# Side-chain swaps in a minibinder against CyaY

How can a helix grip the face of a β-sheet where small hydrophobic patches lie among charged side chains and exposed backbone? Covering the patches releases water, but any polar group buried along the way loses its partners in the solvent. This is the problem posed by a site on the iron-sulfur cluster assembly protein CyaY from Betaproteobacteria, the target of an 81-residue helical minibinder.

Target sequence: MPPLSETEFLTLATAELDRLEAAIEAAADAADADVEINRTGNVMELEFEDGSKIIVNSQAPMQELWVAARAGGFHFRHDGAKWMDTRGGGELYAALSGYMSQQAGAEIELK

Starting binder sequence: SIEKKIKRIFNSPGDPVMALALGLAYQERIRKAKDAGASLKEMEGDIKIFEKAMKDYKKAAPKIYEKEKKEFDDFIEEIKQ

The predicted pose of the binder on its target:
């Protein structure tokens, strides 16, 4: 995918974080999991019942979404259709489902 | 609020996710400054905060840190060139 302008990237990233927030609320509700979301701009913090956290934010100079989770730090780039882990870890929603399931102690599936 | 998030980040140095998140935030801040023409001297304070965050991350989650160490070392090398 050709590089985006910073404005185009931030628009794309903001739209994705908006969608993620809704998807997380729906998936946590479906799993009966207690996940608290605290969002400030393009920084989104998830807090789990055990006090553990996941941070999702944008990294504009790299044109990536970054995820900090118990499992580690992960980087996602948009390929023109979806956000893919830059190290072969798959698509963002599937990957984040796995990170969240680990920390929630329950199966969480983002759609 | 942004104030609450900042306080949680600074008050959670033993939490590996928060240490990593702080480091990543300063990595972006440093890259933006370098892209805007900042010298190493001008970025020195931000670099120290990044390095402290990585030190905290290493202490909190040493096995995961070792898998990710090269990324952080390469970033610092890139910035200092």
């Amino acid at each position: 995918m050709p590089p985006l302008s910073e404005t185009e990237f931030l628009t794309l990233a903001t739209a994705e974080l908006d969608r993620l927030e809704a998807a997380i609320e729906a998936a946590a509700d479906a799993a009966d999991a207690d996940v608290e979301i605290n969002r400030t701009g393009n920084v989104m913090e998830l807090e789990f019942e055990d006090g553990s956290k996941i941070i999702v934010n944008s990294q504009a100079p790299m044109q990536e979404l970054w995820v900090a989770a118990r499992a580690g730090g992960f980087h996602f780039r948009h390929d023109g259709a979806k956000w893919m882990d830059t190290r072969g870890g798959g698509e963002l929603y599937a990957a984040l489902s796995g990170y969240m399931s680990q920390q929630a102690g329950a199966e969480i599936e983002l759609k | 609020s942004i104030e609450k998030k900042i306080k949680r980040i600074f008050n959670s140095p033993g939490d590996p996710v928060m240490a990593l998140a702080l480091g990543l935030a300063y990595q972006e801040r440093i890259r933006k400054a370098k892209d805007a023409g900042a010298s190493l001297k001008e970025m020195e304070g931000d670099i120290k905060i990044f390095e402290k965050a990585m030190k905290d991350y290493k202490k909190a989650a040493p096995k995961i840190y070792e898998k990710e160490k090269k990324e952080f070392d390469d970033f610092i090398e890139e910035i200092k060139q």

The binder's helix 2 runs across the target from K53, I55 and A68, past W66, to P61 and M62. Helices 1 and 4 flank it, forming salt bridges with the target's E45 and R87, respectively.

All structures and binding effects here are computed, with none measured. Each trial alters the running best, initially the starting binder, and its swaps are carried forward only if the calculation favors the variant.

## Trial 1: Q27V and R31W

What happens when two polar residues on helix 2 become valine and tryptophan?

Result: The calculation has no real preference, so neither swap is kept. V27 lies against the target's W66 as the glutamine did, and W31 takes over the arginine's contact with target P61 and M62. The added hydrophobic surface finds no new partner.

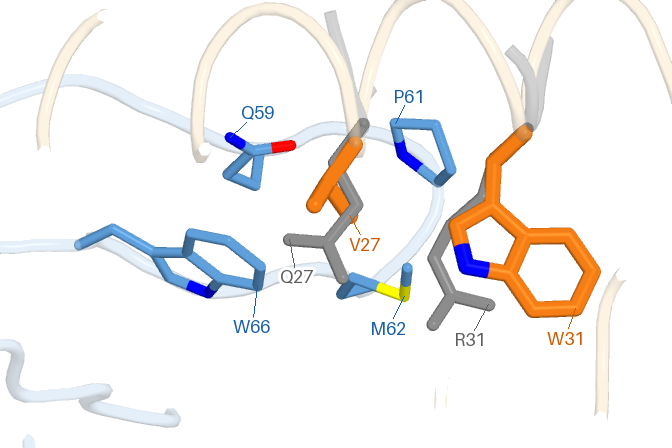
Q27V and R31W with target Q59, P61, M62 and W66, showing old side chains in gray, new ones in orange and target residues in blue. In every panel, a dashed line is a polar contact in that particular model; the discussion ignores those that don't recur across predictions.

## Trial 2: L20F and Y57Q

How does the binder fare with an aromatic ring added to helix 2 and another removed from helix 3?

Result: The pair is strongly disfavored. Binder L20 rested on the target's A68, and binder Y57 grazed target G72 and G73, but the variant cannot be placed reliably. Phenylalanine may crowd the sheet, or losing the tyrosine may unsettle the binder's fold.

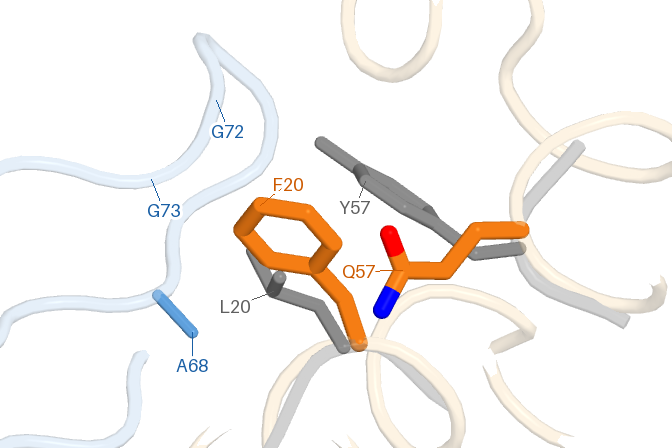
L20F and Y57Q, overlaid on the earlier design's pose, with target A68, G72 and G73.

## Trial 3: L24Q and E68Y

What if a leucine on helix 2 becomes glutamine while a glutamate on helix 4 becomes tyrosine?

Result: The calculation disfavors this by a wide margin and finds no dependable binding arrangement. L24 had leaned on the target's W66, while E68 lay against target G72 and hydrogen-bonded to the backbone of G73. Either swap could be responsible.

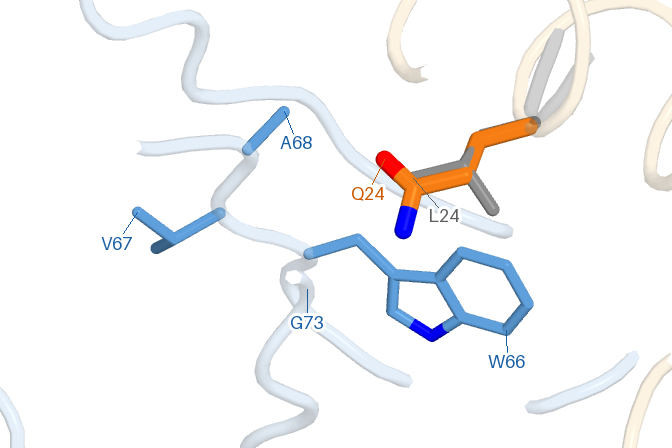
L24Q, superimposed on the earlier design's pose, with target W66, V67, A68 and G73.

## Trial 4: V17F and E28S

What comes of a larger side chain early in helix 2 and a smaller one farther along?

Result: The variant is heavily disfavored, and its position on the target is uncertain. V17 had nestled among target K53, A68 and A69, where a ring may not fit. E28 had reached target Q59, P61 and the backbone of A60, a long stretch for serine.

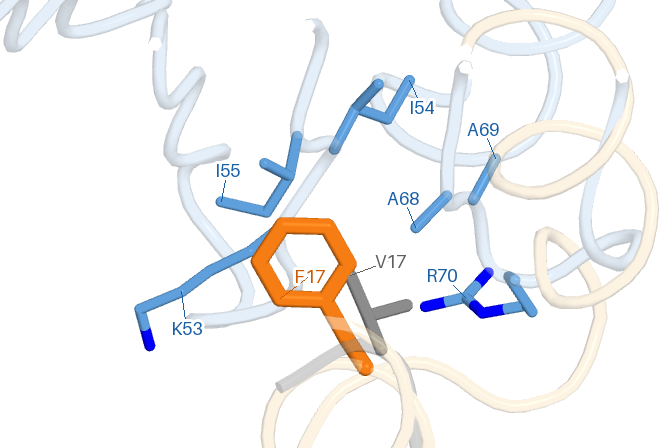
V17F, laid over the earlier design's pose, with target K53, I55, A68 and A69.

## Trial 5: A21I

How does isoleucine compare with alanine at this position on helix 2?

Result: It is strongly disfavored, with no convincing complex predicted. The methyl group of A21 sat directly on the target's I55. Since both side chains are hydrophobic, size is the likely problem: a branched group could hold the helix away from the sheet.

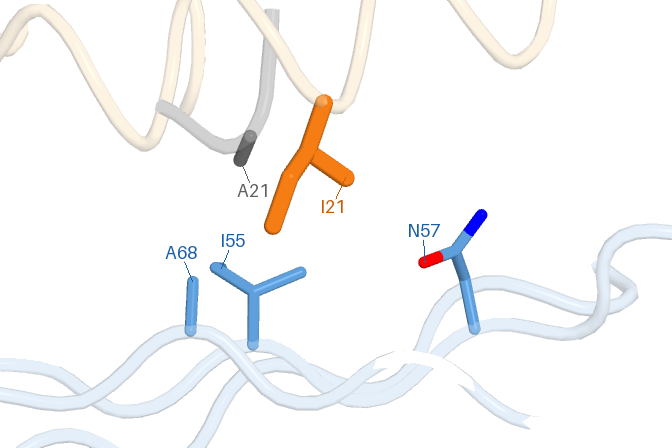
A21I with target I55, N57 and A68.

## Trial 6: V17F and A21L

What if two small hydrophobic residues on helix 2 grow together?

Result: The calculation sharply disfavors the pair and settles on no clear placement. The original valine and alanine covered neighboring spots, around target A68 and I55. Crowding would fit trials 4 and 5 as well, though neither swap is isolated here.

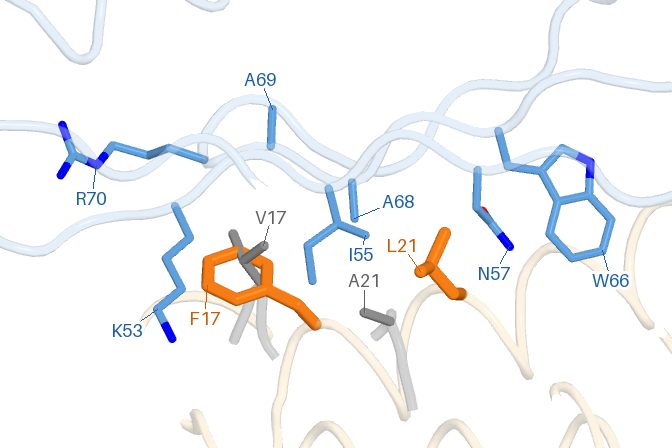
V17F and A21L with target K53, I55, W66, A68 and A69.

## Trial 7: K32L

Does it matter if a lysine late in helix 2 becomes leucine?

Result: The calculation rates the two about equally, and lysine stays. Both side chains rest on the target's P61, which suggests that this contact depends on hydrocarbon and can do without the positive charge.

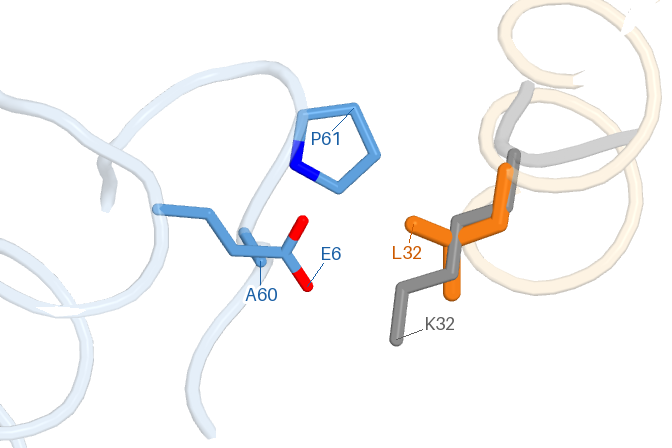
K32L with target E6, A60 and P61.

## Trial 8: V17I and L20V

What follows when one helix 2 side chain gains a carbon and another loses one?

Result: The variant is strongly disfavored and cannot be positioned with confidence. V17 and L20 both met the target's A68. Their combined volume is unchanged, so shape probably matters, although valine's poorer fit to helical structure may contribute.

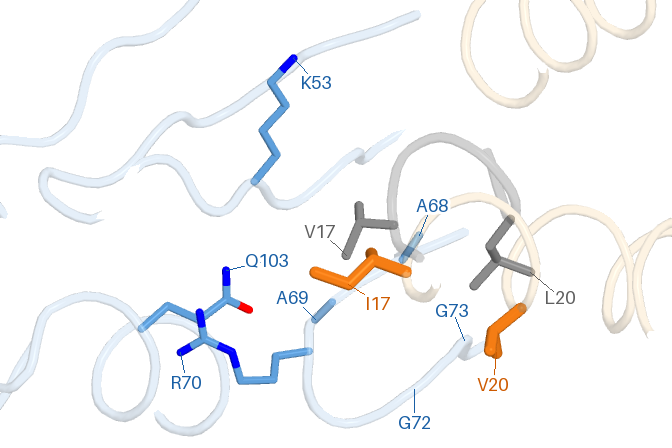
V17I and L20V with target K53, A68, A69, G72 and G73.

## Trial 9: E28S

What does this glutamate-to-serine swap on helix 2 do alone?

Result: It is disfavored. S28 hydrogen-bonds to the target's Q59, but gives up the glutamate's packing against target Q59 and P61 and its bond to the A60 backbone. Reach appears to count. The penalty is smaller than in trial 4, implying that V17F added harm there.

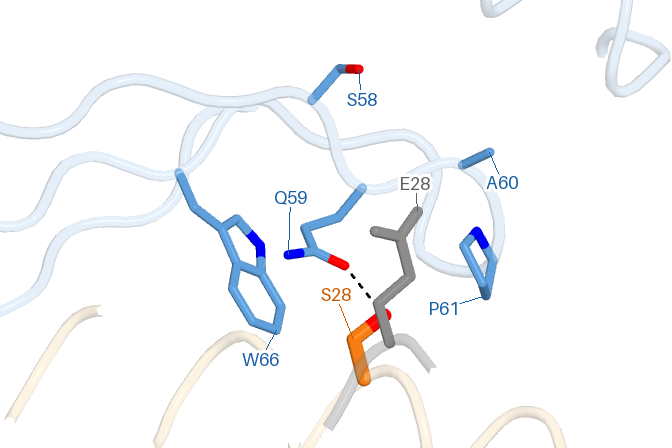
E28S with target Q59, A60, P61 and W66.

## Trial 10: L20F and E71Q

How does phenylalanine on helix 2 combine with the removal of a negative charge on helix 4?

Result: The combination is heavily disfavored, leaving no trustworthy model of the complex. Binder E71 had a hydrogen bond to target H75 and a salt bridge to R87, and neutral glutamine cannot form the latter. L20F, over target A68, has now appeared in two poor variants, though never alone.

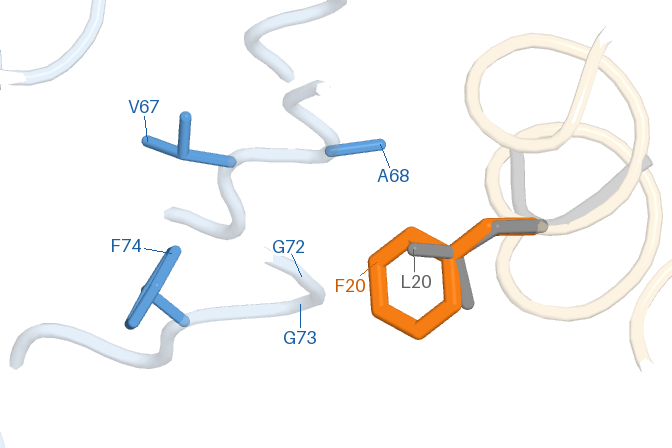
L20F, overlaid on the earlier design's pose, with target V67, A68, G73 and F74.

## Trial 11: I9M and K32E

What is the effect of a methionine on helix 1 together with a charge reversal on helix 2?

Result: The calculation disfavors the pair. Neither residue at binder position 9 touches the target consistently, and E32 still meets target P61. Nearby, however, binder E28 loses its bond to the target's A60 backbone, and binder R31 slips off P61. The location of these losses casts suspicion on K32E without proving it responsible.

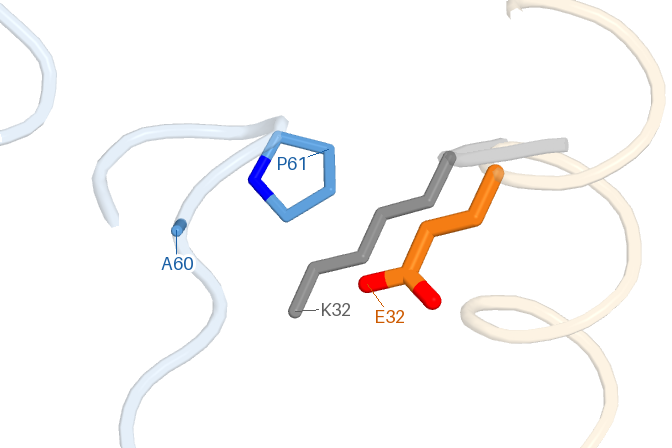
K32E with target A60 and P61.

## Trial 12: L24Q and R31Y

What if helix 2 trades a leucine for glutamine and an arginine for tyrosine?

Result: The variant is strongly favored and becomes the running best. Q24 keeps the leucine's contact with the target's W66, and adds a hydrogen bond to the backbone of target V67 and another from its own backbone to target Q59. Y31 covers target P61 and M62, as arginine did.

Glutamine plausibly suits this spot because its carbons lie on the tryptophan while its amide satisfies exposed backbone, but the gain belongs to the pair. The same L24Q appeared in trial 3, making E68Y the likelier culprit there.

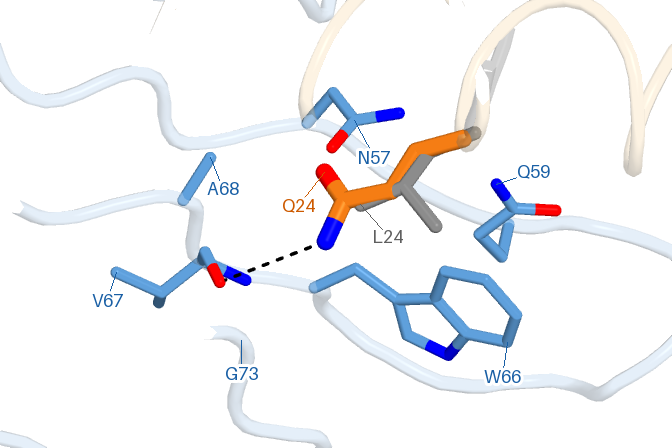
L24Q with target N57, Q59, W66 and V67.

## Trial 13: K5T and I9M

How does helix 1 fare with threonine and methionine in place of lysine and isoleucine?

Result: The calculation favors the pair, and both swaps join the running best. K5 had contacted the target's V43 and formed a salt bridge with its E45, whereas T5 only brushes target T40 and V43. M9 gains a faint contact with target I55. These contacts do not readily explain the improvement, but I9M is evidently tolerable here.

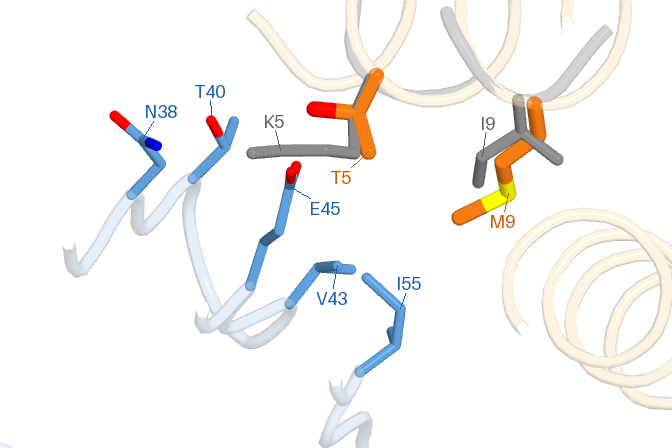
K5T and I9M with target T40, V43, E45 and I55.

## Trial 14: D35E

What comes of lengthening an acidic side chain near the end of helix 2?

Result: The swap is neither favored nor disfavored, and is not kept. D35 only grazes the target's P61, while E35 reaches far enough to settle against it. Closer contact at this edge seems to be worth little.

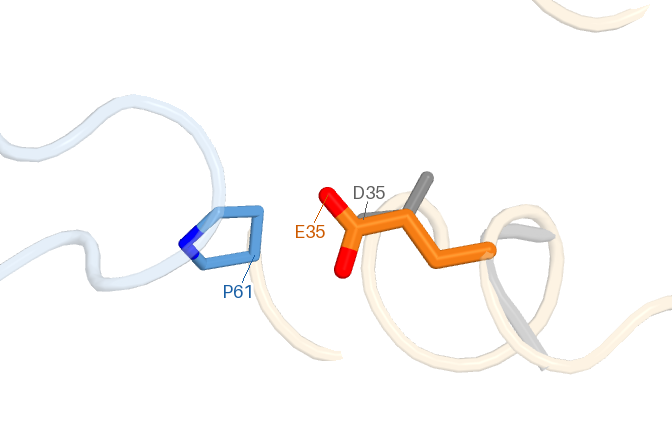
D35E with target P61.

## Trial 15: T5L

How does leucine compare with the new threonine on helix 1?

Result: They come out about level, so threonine remains. L5 turns a glancing contact with target T40 and V43 into firmer packing on V43, with no clear gain in predicted binding.

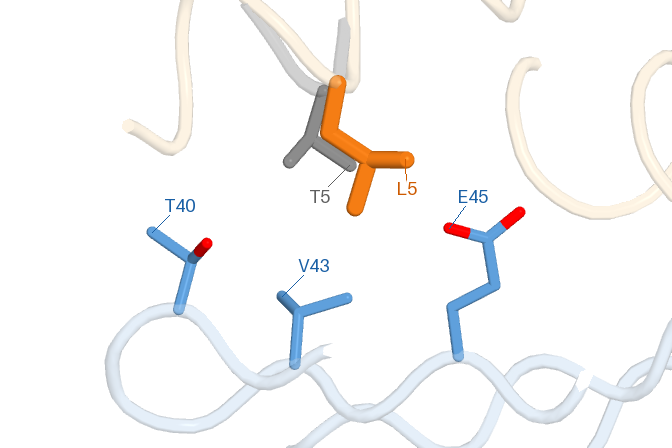
T5L with target T40, V43 and E45.

## Trial 16: D35F

What if the aspartate late in helix 2 becomes aromatic?

Result: The calculation is indifferent, and the running best stands. F35 lies against the target's P61, which aspartate hardly reaches. An acid and a ring now give similar outcomes, suggesting a permissive position.

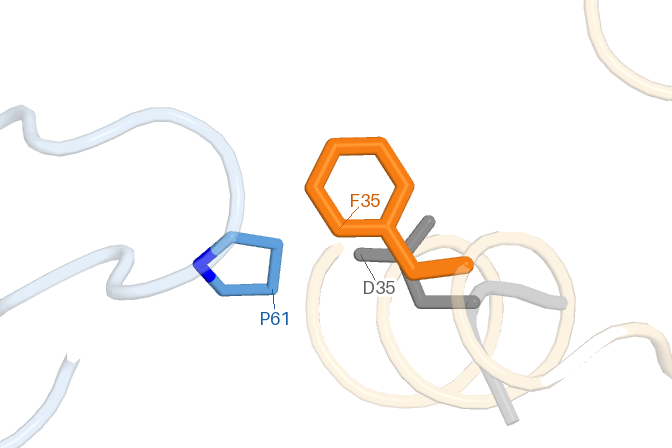
D35F with target P61.

## Trial 17: A25I

What happens when an alanine midway along helix 2 grows into isoleucine?

Result: The swap is favored by the calculation and carried forward. A25 had no consistent contact, while I25 lightly touches target V43 and Q59. Meanwhile, binder M9 settles onto the target's I55 as binder M18 leaves it. The benefit may come from filling spare room and rearranging neighbors, room that position 21 apparently lacks.

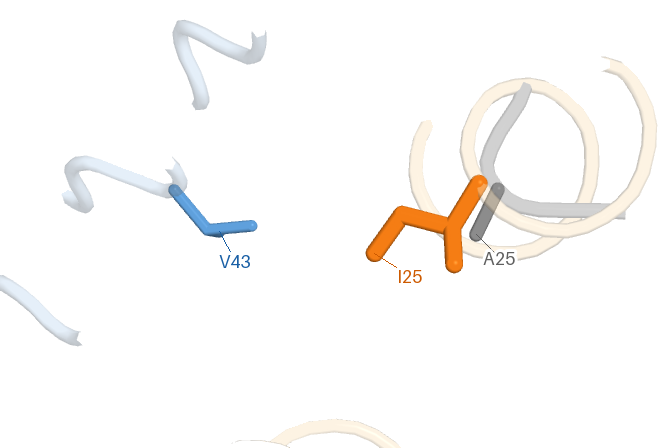
A25I with target V43.

## Trial 18: I25L

Does moving the branch of that side chain, from isoleucine to leucine, make a difference?

Result: The calculation favors neither isomer, so isoleucine is retained. L25 rests on the target's N57 instead of skimming its V43 and Q59. Either shape seems to be accommodated.

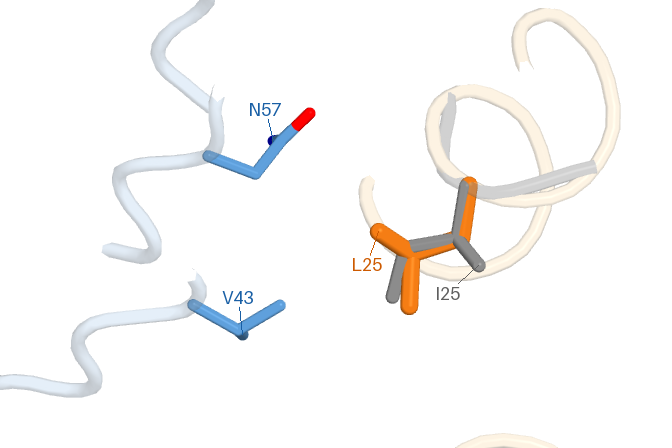
I25L with target V43 and N57.

## The final design and what CyaY asks of a binder

The best design overall comes from trial 17 and carries K5T, I9M, L24Q, A25I and R31Y. The calculation strongly favors it over the start and predicts its interface with confidence.

Final binder sequence: SIEKTIKRMFNSPGDPVMALALGQIYQERIYKAKDAGASLKEMEGDIKIFEKAMKDYKKAAPKIYEKEKKEFDDFIEEIKQ

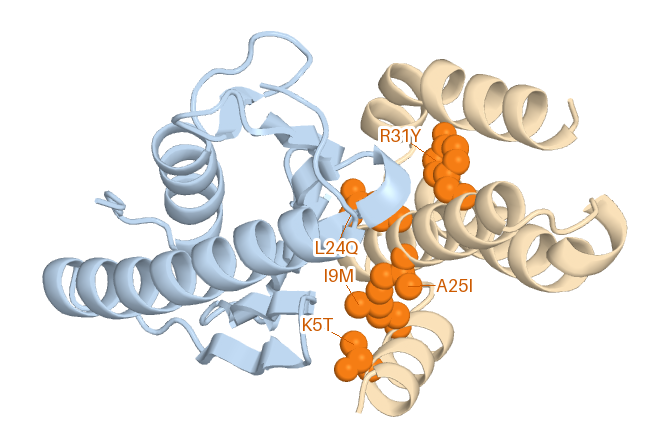
The whole final complex, with the target in pale blue, the binder in pale orange and side chains that differ from the start as orange spheres.

The predictions favor a close-fitting helix 2, with binder V17, L20 and A21 over the target's K53, I55, A68 and A69. Every variant that enlarges or reshapes this group is strongly disfavored, and the case for staying small is most direct at position 21. Extra hydrophobic bulk is favored at binder position 25, as isoleucine or leucine.

Around this core, the predictions favor polar side chains long enough to reach their partners. Binder Q24, favored together with Y31, lies on target W66 and hydrogen-bonds to N57, Q59 and the V67 backbone. Binder E28 reaches the target's A60 backbone, and shortening it to serine is disfavored. On helix 4, E68 bonds to the target's G73 backbone and E71 to its H75 and R87. Both glutamates look worth keeping, though each was changed only alongside another swap.

At the edges, the model retains salt bridges from binder R8 and D15 to target E45 and K53, respectively, and favors binder T5 and M9 as a pair. Binder positions 5, 27, 31, 32 and 35 accept more than one side chain, although a negative charge at 32 is suspect. Simply adding hydrophobic surface at these positions brings no clear gain in predicted binding.